The target is SirA, the sporulation inhibitor of replication protein from Erysipelotrichales.

Target sequence: MVIEMNTYKIYKLNPNVVGLLEQYPEVKNQIINIEPKNVFFTKQMECLFGNNEGVSDFIEYKLKDRYDYHRDKNKHVIDNQLTKEEMICVIHDYYIIIEANKKTNIFLDILYQISKSYVIMVEQSKNLEV

Starting minibinder sequence: GLRVRIKAKSPKAERLARFIANLIKALLFDPSLSPEVHEQAQRWIAEILKAAGEPLSIVVEDGDVLVEVEVDGGVTITFRDSRDPSKDLRVVVN

Folding the sequences together gives this model.
């Protein structure tokens, strides 16, 4: 049996960046093609992207009544043995990683409730033989 | 305090210049960042300005530190610290 897992790397664009890219789409590559390697990369991210402070608490508030949900610090998990739903969301200061076996998932829906400025920067799919 | 002067030919270009001035404030006026990081920031800012292709000039000044940006075909960014001239750096992107 093949299970498709999707990985999303998500950034919340700073409002200044949204406005800039609307007027100067030609600078997009310099803004979004950031190499994650050094101290400068961290400073670039702070200048360009919104902080995810409070996002973990909001996710927990929205999902606290689900029996298949649990949280460990900045890691949020849905693991449903009946529906086979498997989803992990890890909140970092300036980006978010979601892994899910469904293309539509609750973590993405919750992020868009917080802000329409969330964008998927990297989306990867892989098939796992079970 | 920190002073910013902008020359731009349009409100659109002025908004770009103000975005760049904010990057300059965050990256080039932070004394905790190494000279290597300052050089990387200047090159990144220059690449953004080159891609936009918008003629403009920006001066950002705070005490002894001065950053000047000139975009007219190419991009020139000059960082000067009168208290420590060994940190002076000029980046040119054509």
């Amino acid at each position: 049996m093949v299970i498709e897992m999707n990985t999303y790397k998500i950034y919340k664009l700073n409002p200044n960046v949204v406005g800039l890219l609307e007027q100067y789409p030609e600078v997009k590559n310099q803004i979004i093609n950031i190499e994650p390697k050094n101290v400068f990369f961290t400073k670039q991210m702070e200048c360009l992207f919104g902080n995810n402070e409070g996002v973990s608490d909001f996710i927990e508030y929205k999902l606290k009544d689900r029996y298949d949900y649990h949280r460990d610090k900045n890691k949020h998990v849905i693991d449903n043995q009946l529906t086979k739903e498997e989803m992990i969301c890890v909140i970092h200061d300036y980006y978010i990683i979601i892994e899910a076996n469904k293309k539509t998932n609750i973590f993405l829906d919750i992020l868009y409730q917080i802000s329409k400025s969330y964008v998927i920067m990297v989306e990867q799919s892989k098939n796992l033989e079970v | 305090g920190l002073r910013v002067r902008i020359k731009a030919k349009s409100p659109k270009a002025e908004r770009l210049a103000r975005f760049i001035a904010n990057l300059i404030k965050a990256l080039l006026f932070d004394p905790s960042l190494s000279p290597e990081v300052h050089e990387q920031a200047q090159r990144w800012i220059a690449e953004i300005l080159k891609a936009a292709g918008e003629p403009l000039s920006i001066v950002v000044e705070d005490g002894d530190v001065l950053v000047e940006v000139e975009v007219d075909g190419g991009v020139t960014i000059t960082f000067r610290d009168s208290r420590d001239p060994s940190k002076d750096l000029r980046v040119v992107v054509n």

All structures here are computer models, and every effect on binding is predicted from them rather than measured.

The first mutant changes binder Arg15 to Met, Phe19 to Pro and Ala52 to Leu, and scores far below the starting design. In the original complex, Arg15 hydrogen-bonds to target Gln23, and Phe19, also in the binder's first helix, lies against target Asn16, Val17, Leu20 and Ile31. Ala52, in the second helix, touches target Tyr24. The mutant cannot be placed reliably on SirA. Proline is a plausible cause, since it removes the aromatic ring and disrupts helical hydrogen bonding, but the other edits may contribute. The starting sequence remains the working design.

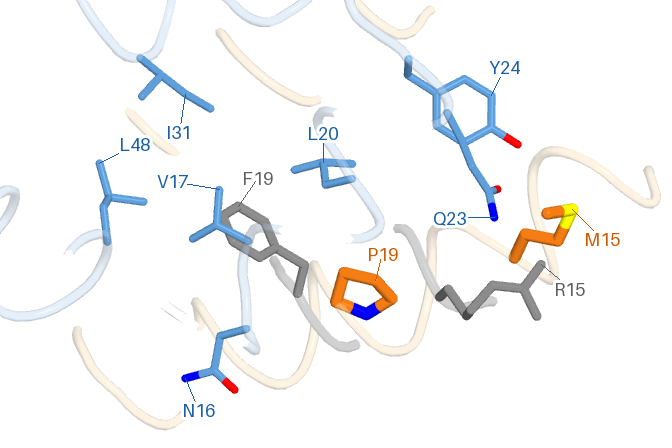
Binder Phe19 to Pro and Arg15 to Met near target Val17, Leu20 and Gln23, with old side chains gray, new ones orange and target residues blue. In every panel, a dashed line is a polar contact in that particular model; the text follows the consensus of the predictions, so the two can differ.

Changing Lys12 to Leu, Ala41 to Leu and Trp44 to Thr in the binder gives a large predicted loss. Lys12 normally hydrogen-bonds to the backbone of target Gln23, and Ala41 rests on target Phe40. Trp44 donates a hydrogen bond to the backbone of target Gln30 while covering target Phe40, Gln44 and Leu48. No dependable binding arrangement emerges. Threonine is probably too small to stand in for the indole ring, although its effect is not isolated.

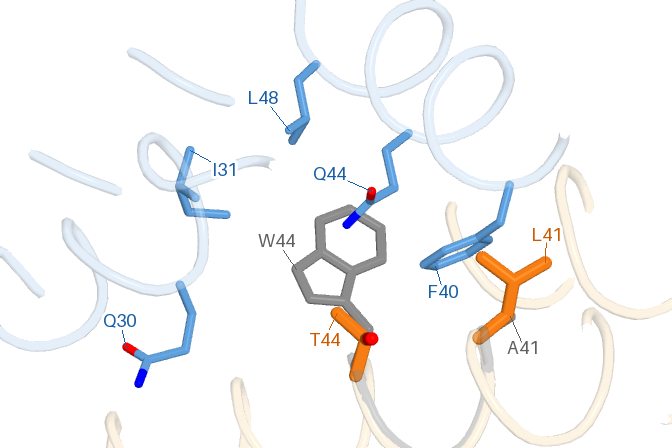
Binder Trp44 to Thr and Ala41 to Leu, overlaid on the working design's pose, near target Gln30, Phe40 and Gln44.

The next mutant combines binder Phe19 to Gln, Leu23 to Gln and Glu47 to Gln. It scores far below the working design. Position 19 retains only its contact with target Leu20, and position 23 loosens its hold on target Cys47. Position 47 merely grazes target Gln30 in either form. Elsewhere, binder Lys12 loses a backbone hydrogen bond to target Tyr24. Polar amides appear to be poor partners for this largely nonpolar patch.

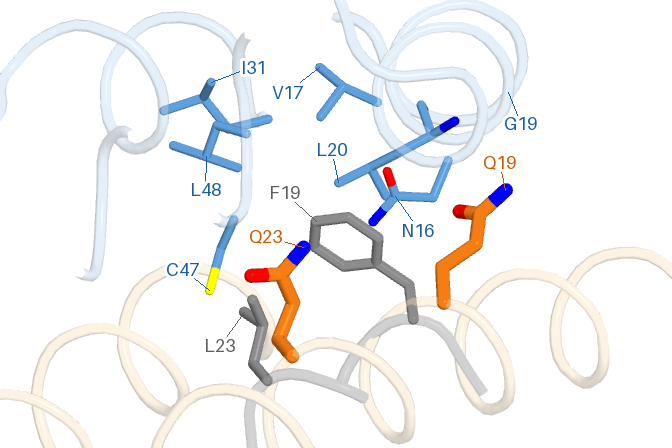
Binder Phe19 to Gln and Leu23 to Gln beside target Val17, Leu20 and Cys47.

With binder Arg15 to Ser, Gln40 to Glu and Lys87 to Gly, the result is a predicted gain. The contacts do not explain it. Ser15 gives up the hydrogen bond to target Gln23, Glu40 stays against target Phe40 but drops the bond to target Asn38, and loop position 87 has no lasting contact. Binder Leu27 and Leu33 also lose packing against target Cys47 and Lys43, respectively. All three edits enter the working design.

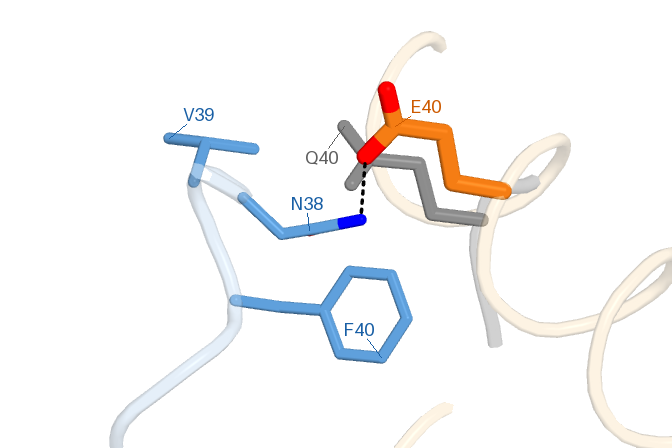
Binder Gln40 to Glu beside target Asn38, Val39 and Phe40.

A mutant carrying binder Leu23 to Met, Ala51 to Val and Ala52 to Glu scores below the new working design. Val51 extends its contact from target Val27 to target Tyr24 and Glu26, and Glu52 trades packing on that tyrosine for a hydrogen bond. However, Met23 hardly reaches target Cys47, binder Trp44 loses its bond to target Gln30, and binder Ile48 leaves target Val27. Larger side chains at 51 and 52 may disturb how the second helix sits.

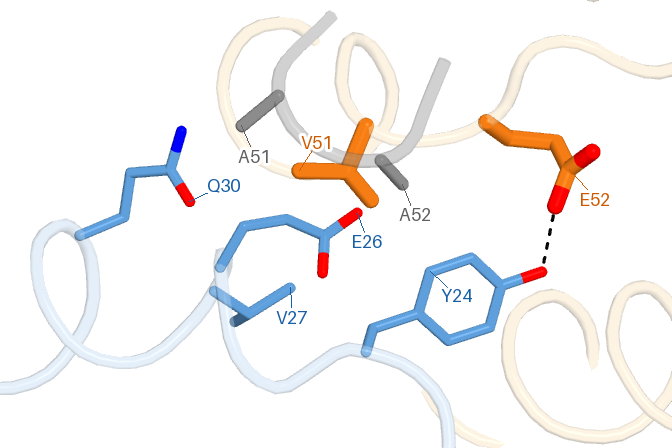
Binder Ala51 to Val and Ala52 to Glu near target Tyr24, Glu26 and Val27.

The binder edits Pro55 to Lys, Val65 to Thr and Ser86 to Lys leave the prediction essentially unchanged. Positions 55 and 86 lie in loops and position 65 in the third strand. None holds a steady contact with SirA before or after, which fits the neutral result. The edits are not kept.

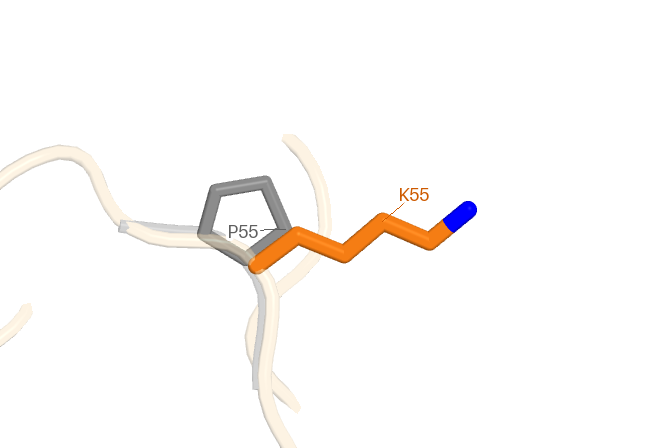
Binder Pro55 to Lys, with no target residue close enough to show.

Leucine enters three binder sites through Phe19 to Leu, Val37 to Leu and Glu54 to Leu, and a large predicted loss follows. In the working design, Val37 sits against target Val39 and Phe40, while the loop residue Glu54 both touches and hydrogen-bonds to target Tyr24. The mutant's position is uncertain. A leucine side chain cannot make that bond or reproduce the flat face of Phe19, so nonpolar character alone seems insufficient.

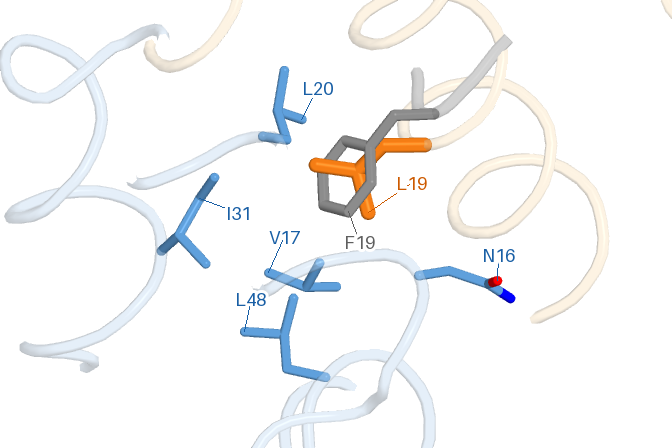
Binder Phe19 to Leu among target Asn16, Val17, Leu20 and Ile31.

Binder Lys12 to Met, Phe19 to Gln and Ala52 to Lys together score far below the working design. Methionine lacks the amine that bonds to the backbone of target Gln23, glutamine brings a polar group to the site facing target Val17 and Leu20, and lysine replaces a methyl group beside target Tyr24 with a long, charged chain. Any of these could explain why no convincing complex is found.

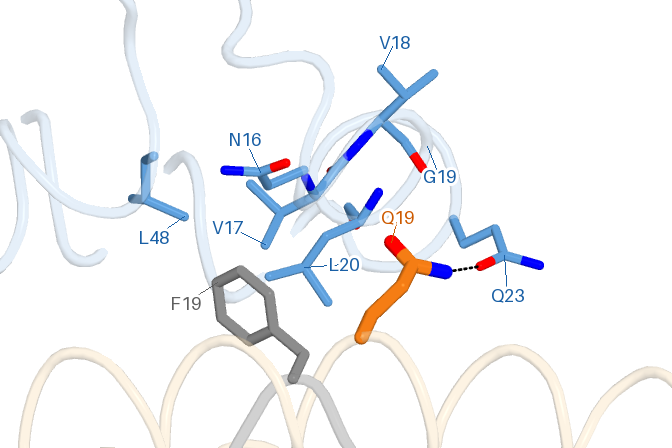
Binder Phe19 to Gln near target Asn16, Val17 and Leu20.

For binder Ser15 to Ala, Leu16 to Tyr and Leu27 to Pro, the prediction is a large loss. The binder shifts on SirA. Ala15 now touches target Tyr24, and Tyr16 keeps its predecessor's contact there while adding target Val27 and a hydrogen bond to target Glu26. Position 27, though, leaves target Phe40 and Lys43 for Val39, and binder Lys12 lets go of target Gln23. Proline may distort the first helix, and the new contacts evidently do not compensate for the rearrangement.

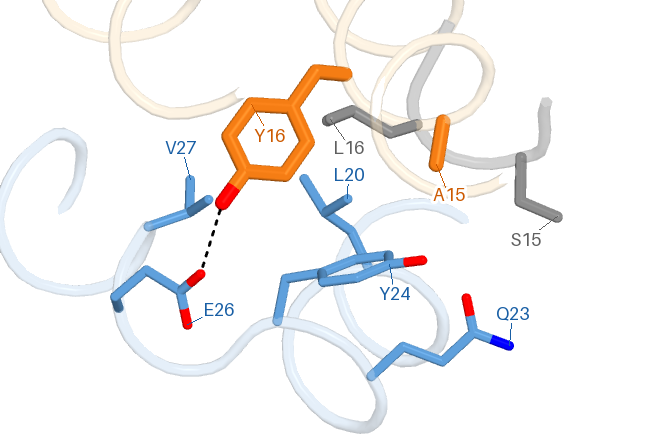
Binder Leu16 to Tyr and Ser15 to Ala near target Gln23, Tyr24 and Glu26.

Another mutant joins binder Leu27 to Tyr, Trp44 to His and Ile48 to Ala, and scores far below the working design. Beforehand, Leu27 lies against target Phe40 and Lys43, Trp44 spans target Ile34, Phe40, Gln44 and Leu48, and Ile48 covers target Val27, Gln30 and Ile31. Afterward, there is no trustworthy placement. Shrinking the residues at 44 and 48, a helical turn apart, probably strips away much of the central packing.

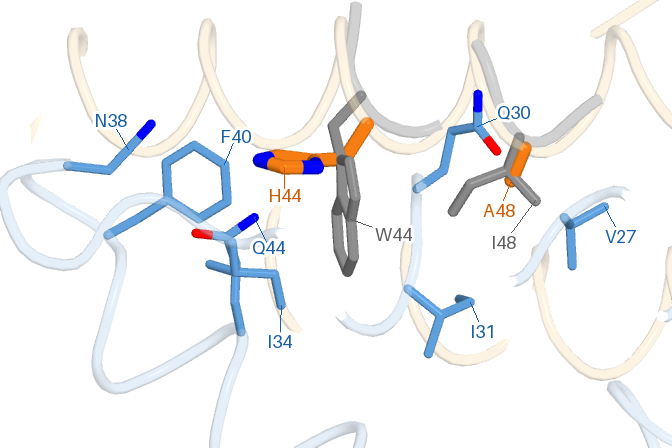
Binder Trp44 to His and Ile48 to Ala, overlaid on the working design's pose, near target Val27, Ile31 and Phe40.

A large predicted loss accompanies binder Phe19 to His, Asp30 to Asn and Ala52 to Asp. Asp30 forms a salt bridge from a binder loop to target Lys43, which neutral asparagine cannot preserve. Histidine offers target Val17 and Leu20 a smaller, more polar ring, and aspartate puts charge where alanine meets target Tyr24. The modelled complex is too uncertain to show which matters most.

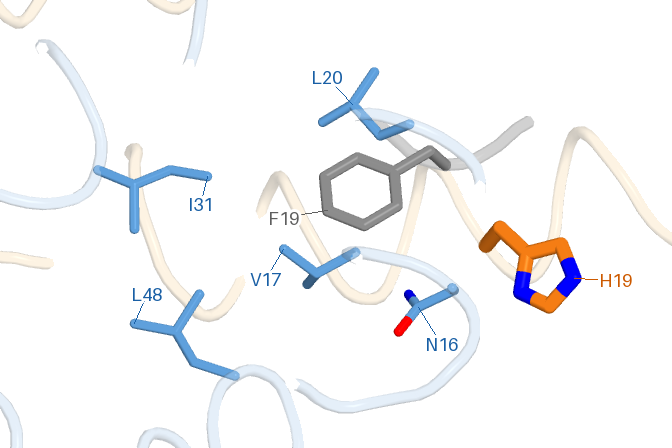
Binder Phe19 to His beside target Val17, Leu20 and Ile31.

Changing binder Leu16 to Lys, Ala52 to Arg and Glu54 to Met puts the score far below that of the working design. The original residues all gather around target Tyr24, with Glu54 supplying a hydrogen bond. The mutant has no well-defined binding position. Removing that acceptor while crowding positive charges around the ring may be what unsettles it.

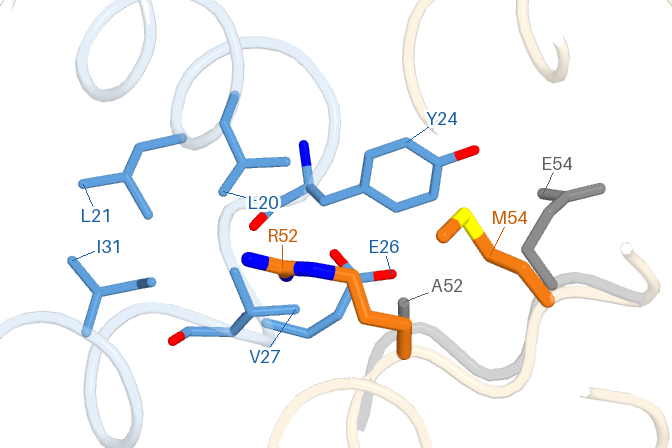
Binder Ala52 to Arg and Glu54 to Met, overlaid on the working design's pose, near target Tyr24, Glu26 and Val27.

The combination of binder Lys12 to Ile, Ala52 to Ile and Glu54 to Tyr brings a large predicted loss. These sites also border target Tyr24, and their new contacts cannot be read with confidence. Isoleucine cannot replace the lysine's bond to target Gln23, and the added bulk at 52 and 54 may leave too little room for the target's ring.

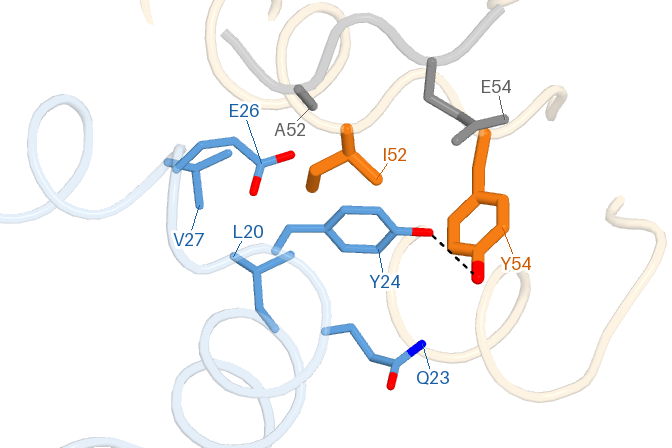
Binder Ala52 to Ile and Glu54 to Tyr around target Tyr24 and Val27.

With binder Leu16 to Val, Glu40 to Lys and Ile48 to Tyr, the mutant scores far below the working design. Valine shortens the side chain reaching target Tyr24, lysine reverses the charge beside target Phe40, and tyrosine puts a long ring where isoleucine fits against target Val27, Gln30 and Ile31. No reliable complex results, so crowding at 48 is only one possible explanation.

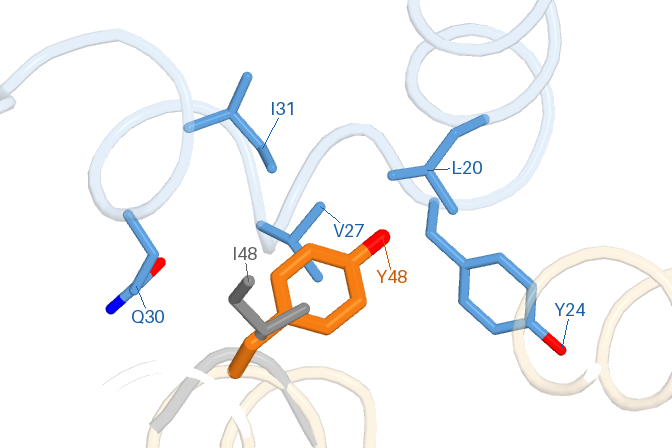
Binder Ile48 to Tyr, overlaid on the working design's pose, near target Val27, Gln30 and Ile31.

Binder Lys12 to Arg, Phe19 to Tyr and Leu23 to Phe score about level with the working design. Arg12 preserves the bond to the backbone of target Gln23 and adds a salt bridge to target Glu26. Tyr19 stays on target Asn16 and Leu20 but leaves Val17 and Ile31, while Phe23 reaches target Val17 and Leu20 as well as Cys47. The two rings appear to share the nonpolar patch without a net advantage, and the edits are not carried forward.

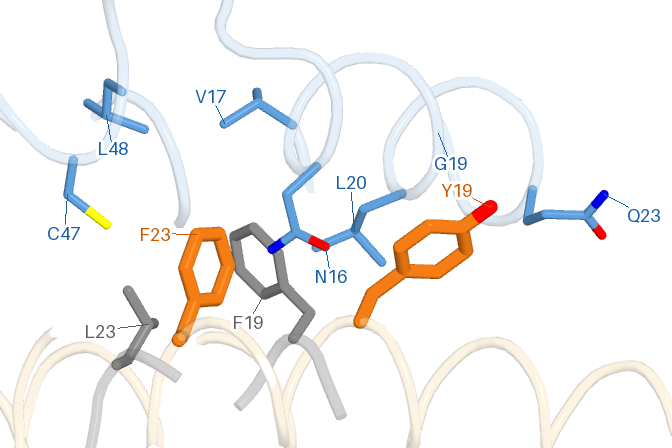
Binder Phe19 to Tyr and Leu23 to Phe near target Asn16, Val17, Leu20 and Cys47.

A mutant with binder Ser15 to Arg, Ala26 to Gln and Leu27 to Phe shows no clear predicted change. The restored arginine only brushes target Gln23. Gln26 makes a backbone hydrogen bond with target Lys43 and meets target Cys47, and Phe27 adds target Gln44 and Cys47 to the leucine's contacts. Binder Leu23 loses its contact with that cysteine, perhaps offsetting the additions. The working design stays as it is.

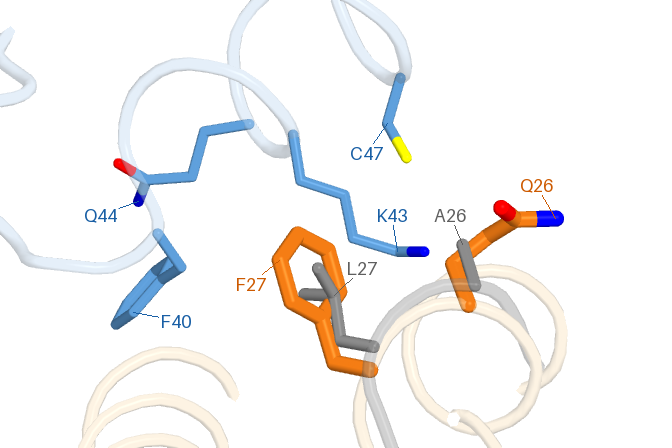
Binder Leu27 to Phe and Ala26 to Gln beside target Phe40, Lys43, Gln44 and Cys47.

The binder edits Leu23 to Met, Ile48 to Gly and Ala52 to Arg produce a large predicted loss. Glycine removes the side chain covering target Val27, Gln30 and Ile31, and tends to destabilize helices. That may be why the mutant finds no settled position, although the changes facing target Cys47 and Tyr24 could also contribute.

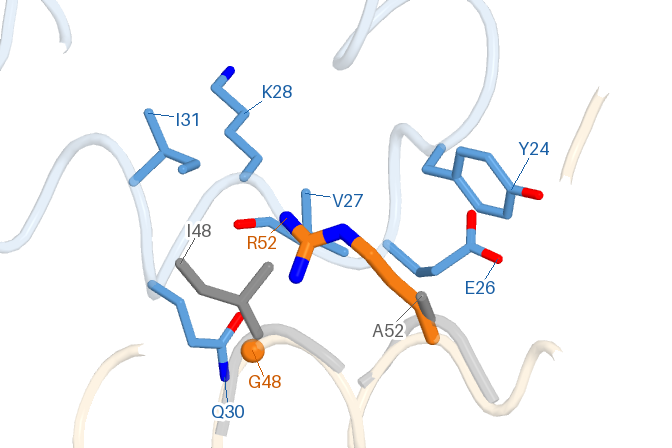
Binder Ala52 to Arg and Ile48 to Gly, overlaid on the working design's pose, near target Tyr24, Val27 and Ile31.

Combining binder Glu40 to Leu, Ala52 to Asp and Glu54 to Leu yields a mutant that scores far below the working design. Leucine could in principle maintain the contact of position 40 with target Phe40, but no dependable model shows it. The likelier difficulty is at target Tyr24, which would lose its hydrogen-bond partner at 54 and face a charge at 52.

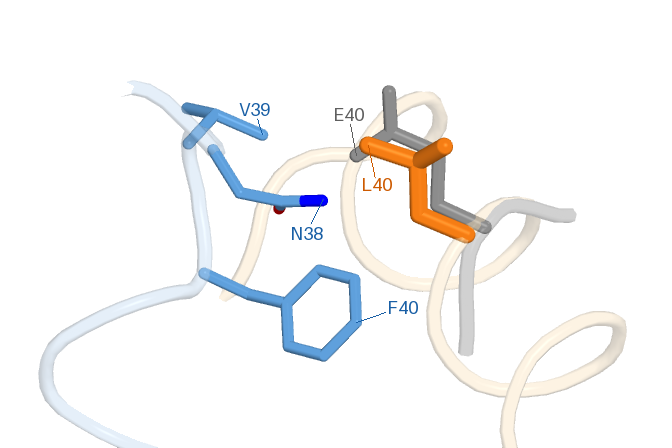
Binder Glu40 to Leu, overlaid on the working design's pose, beside target Asn38, Val39 and Phe40.

Binder Ala13 to Val, Leu16 to Phe and Ala41 to Leu give a predicted gain. Val13, like alanine, only skims target Tyr24. Phe16 keeps the contact with that tyrosine and extends to target Leu20, while Leu41 lies against target Gln44. Binder Phe19 moves from target Ile31 to Leu48, and binder Leu27 regains target Cys47, although binder Glu40 and Ala51 lose their packing. Fuller nonpolar coverage is a reasonable explanation, with no single edit proven responsible. All three join the working design.

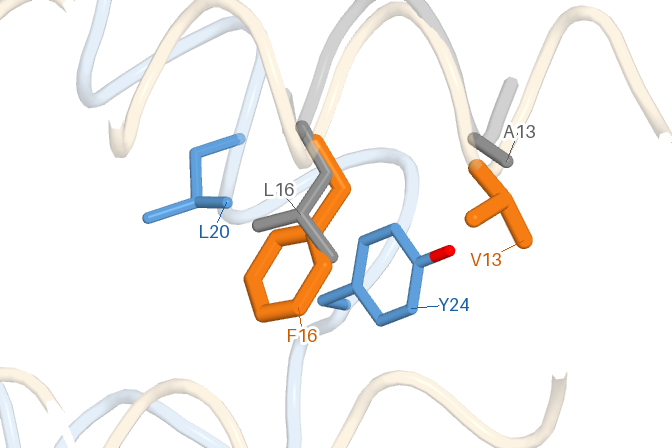
Binder Leu16 to Phe and Ala13 to Val beside target Leu20 and Tyr24.

This mutant is the best design overall, scoring far above the start with a confidently modelled interface. It carries Ala13 to Val, Arg15 to Ser, Leu16 to Phe, Gln40 to Glu, Ala41 to Leu and Lys87 to Gly.

Final sequence: GLRVRIKAKSPKVESFARFIANLIKALLFDPSLSPEVHEELQRWIAEILKAAGEPLSIVVEDGDVLVEVEVDGGVTITFRDSRDPSGDLRVVVN

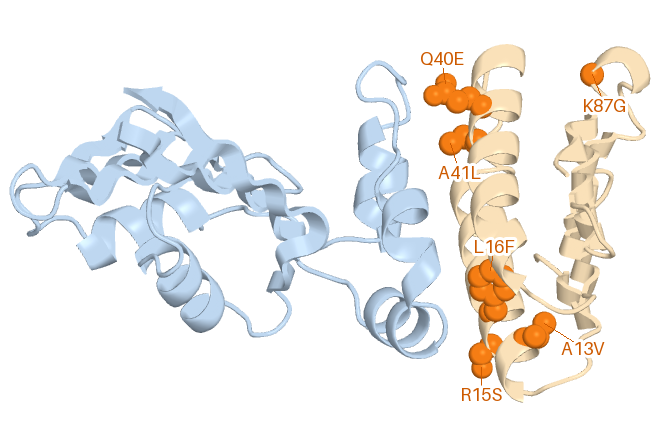
The whole final complex, with the target pale blue, the binder pale orange and side chains that differ from the start as orange spheres.

Against SirA, the predictions favor two intact helices presenting a closely fitted, mostly nonpolar face. On the first, aromatic residues at binder positions 16 and 19 cover target Val17, Leu20, Tyr24 and Leu48, and binder Leu27 meets target Lys43, Gln44 and Cys47. Tyrosine at 19 and phenylalanine at 23 or 27 are tolerated in the combinations tried. On the second helix, binder Trp44 combines broad packing with hydrogen bonds to the backbone of target Gln30 and Asn33, flanked by binder Leu41 and Ile48. At the edges, the models favor a long basic residue at 12 near target Gln23 and Tyr24, aspartate at 30 opposite target Lys43, and nonpolar residues at 33 and 37 against target Phe40.

Because the edits come in groups, the cautions are inferences. The predictions disfavor proline in the first helix, small or strongly polar replacements at 19, a smaller residue at 44, and either a tiny or a bulky aromatic one at 48. Every mutant that replaces binder Ala52 or Glu54 also scores lower, so a small side chain at 52 and glutamate at 54 remain the favored choices, even though neither is among the final model's main contacts.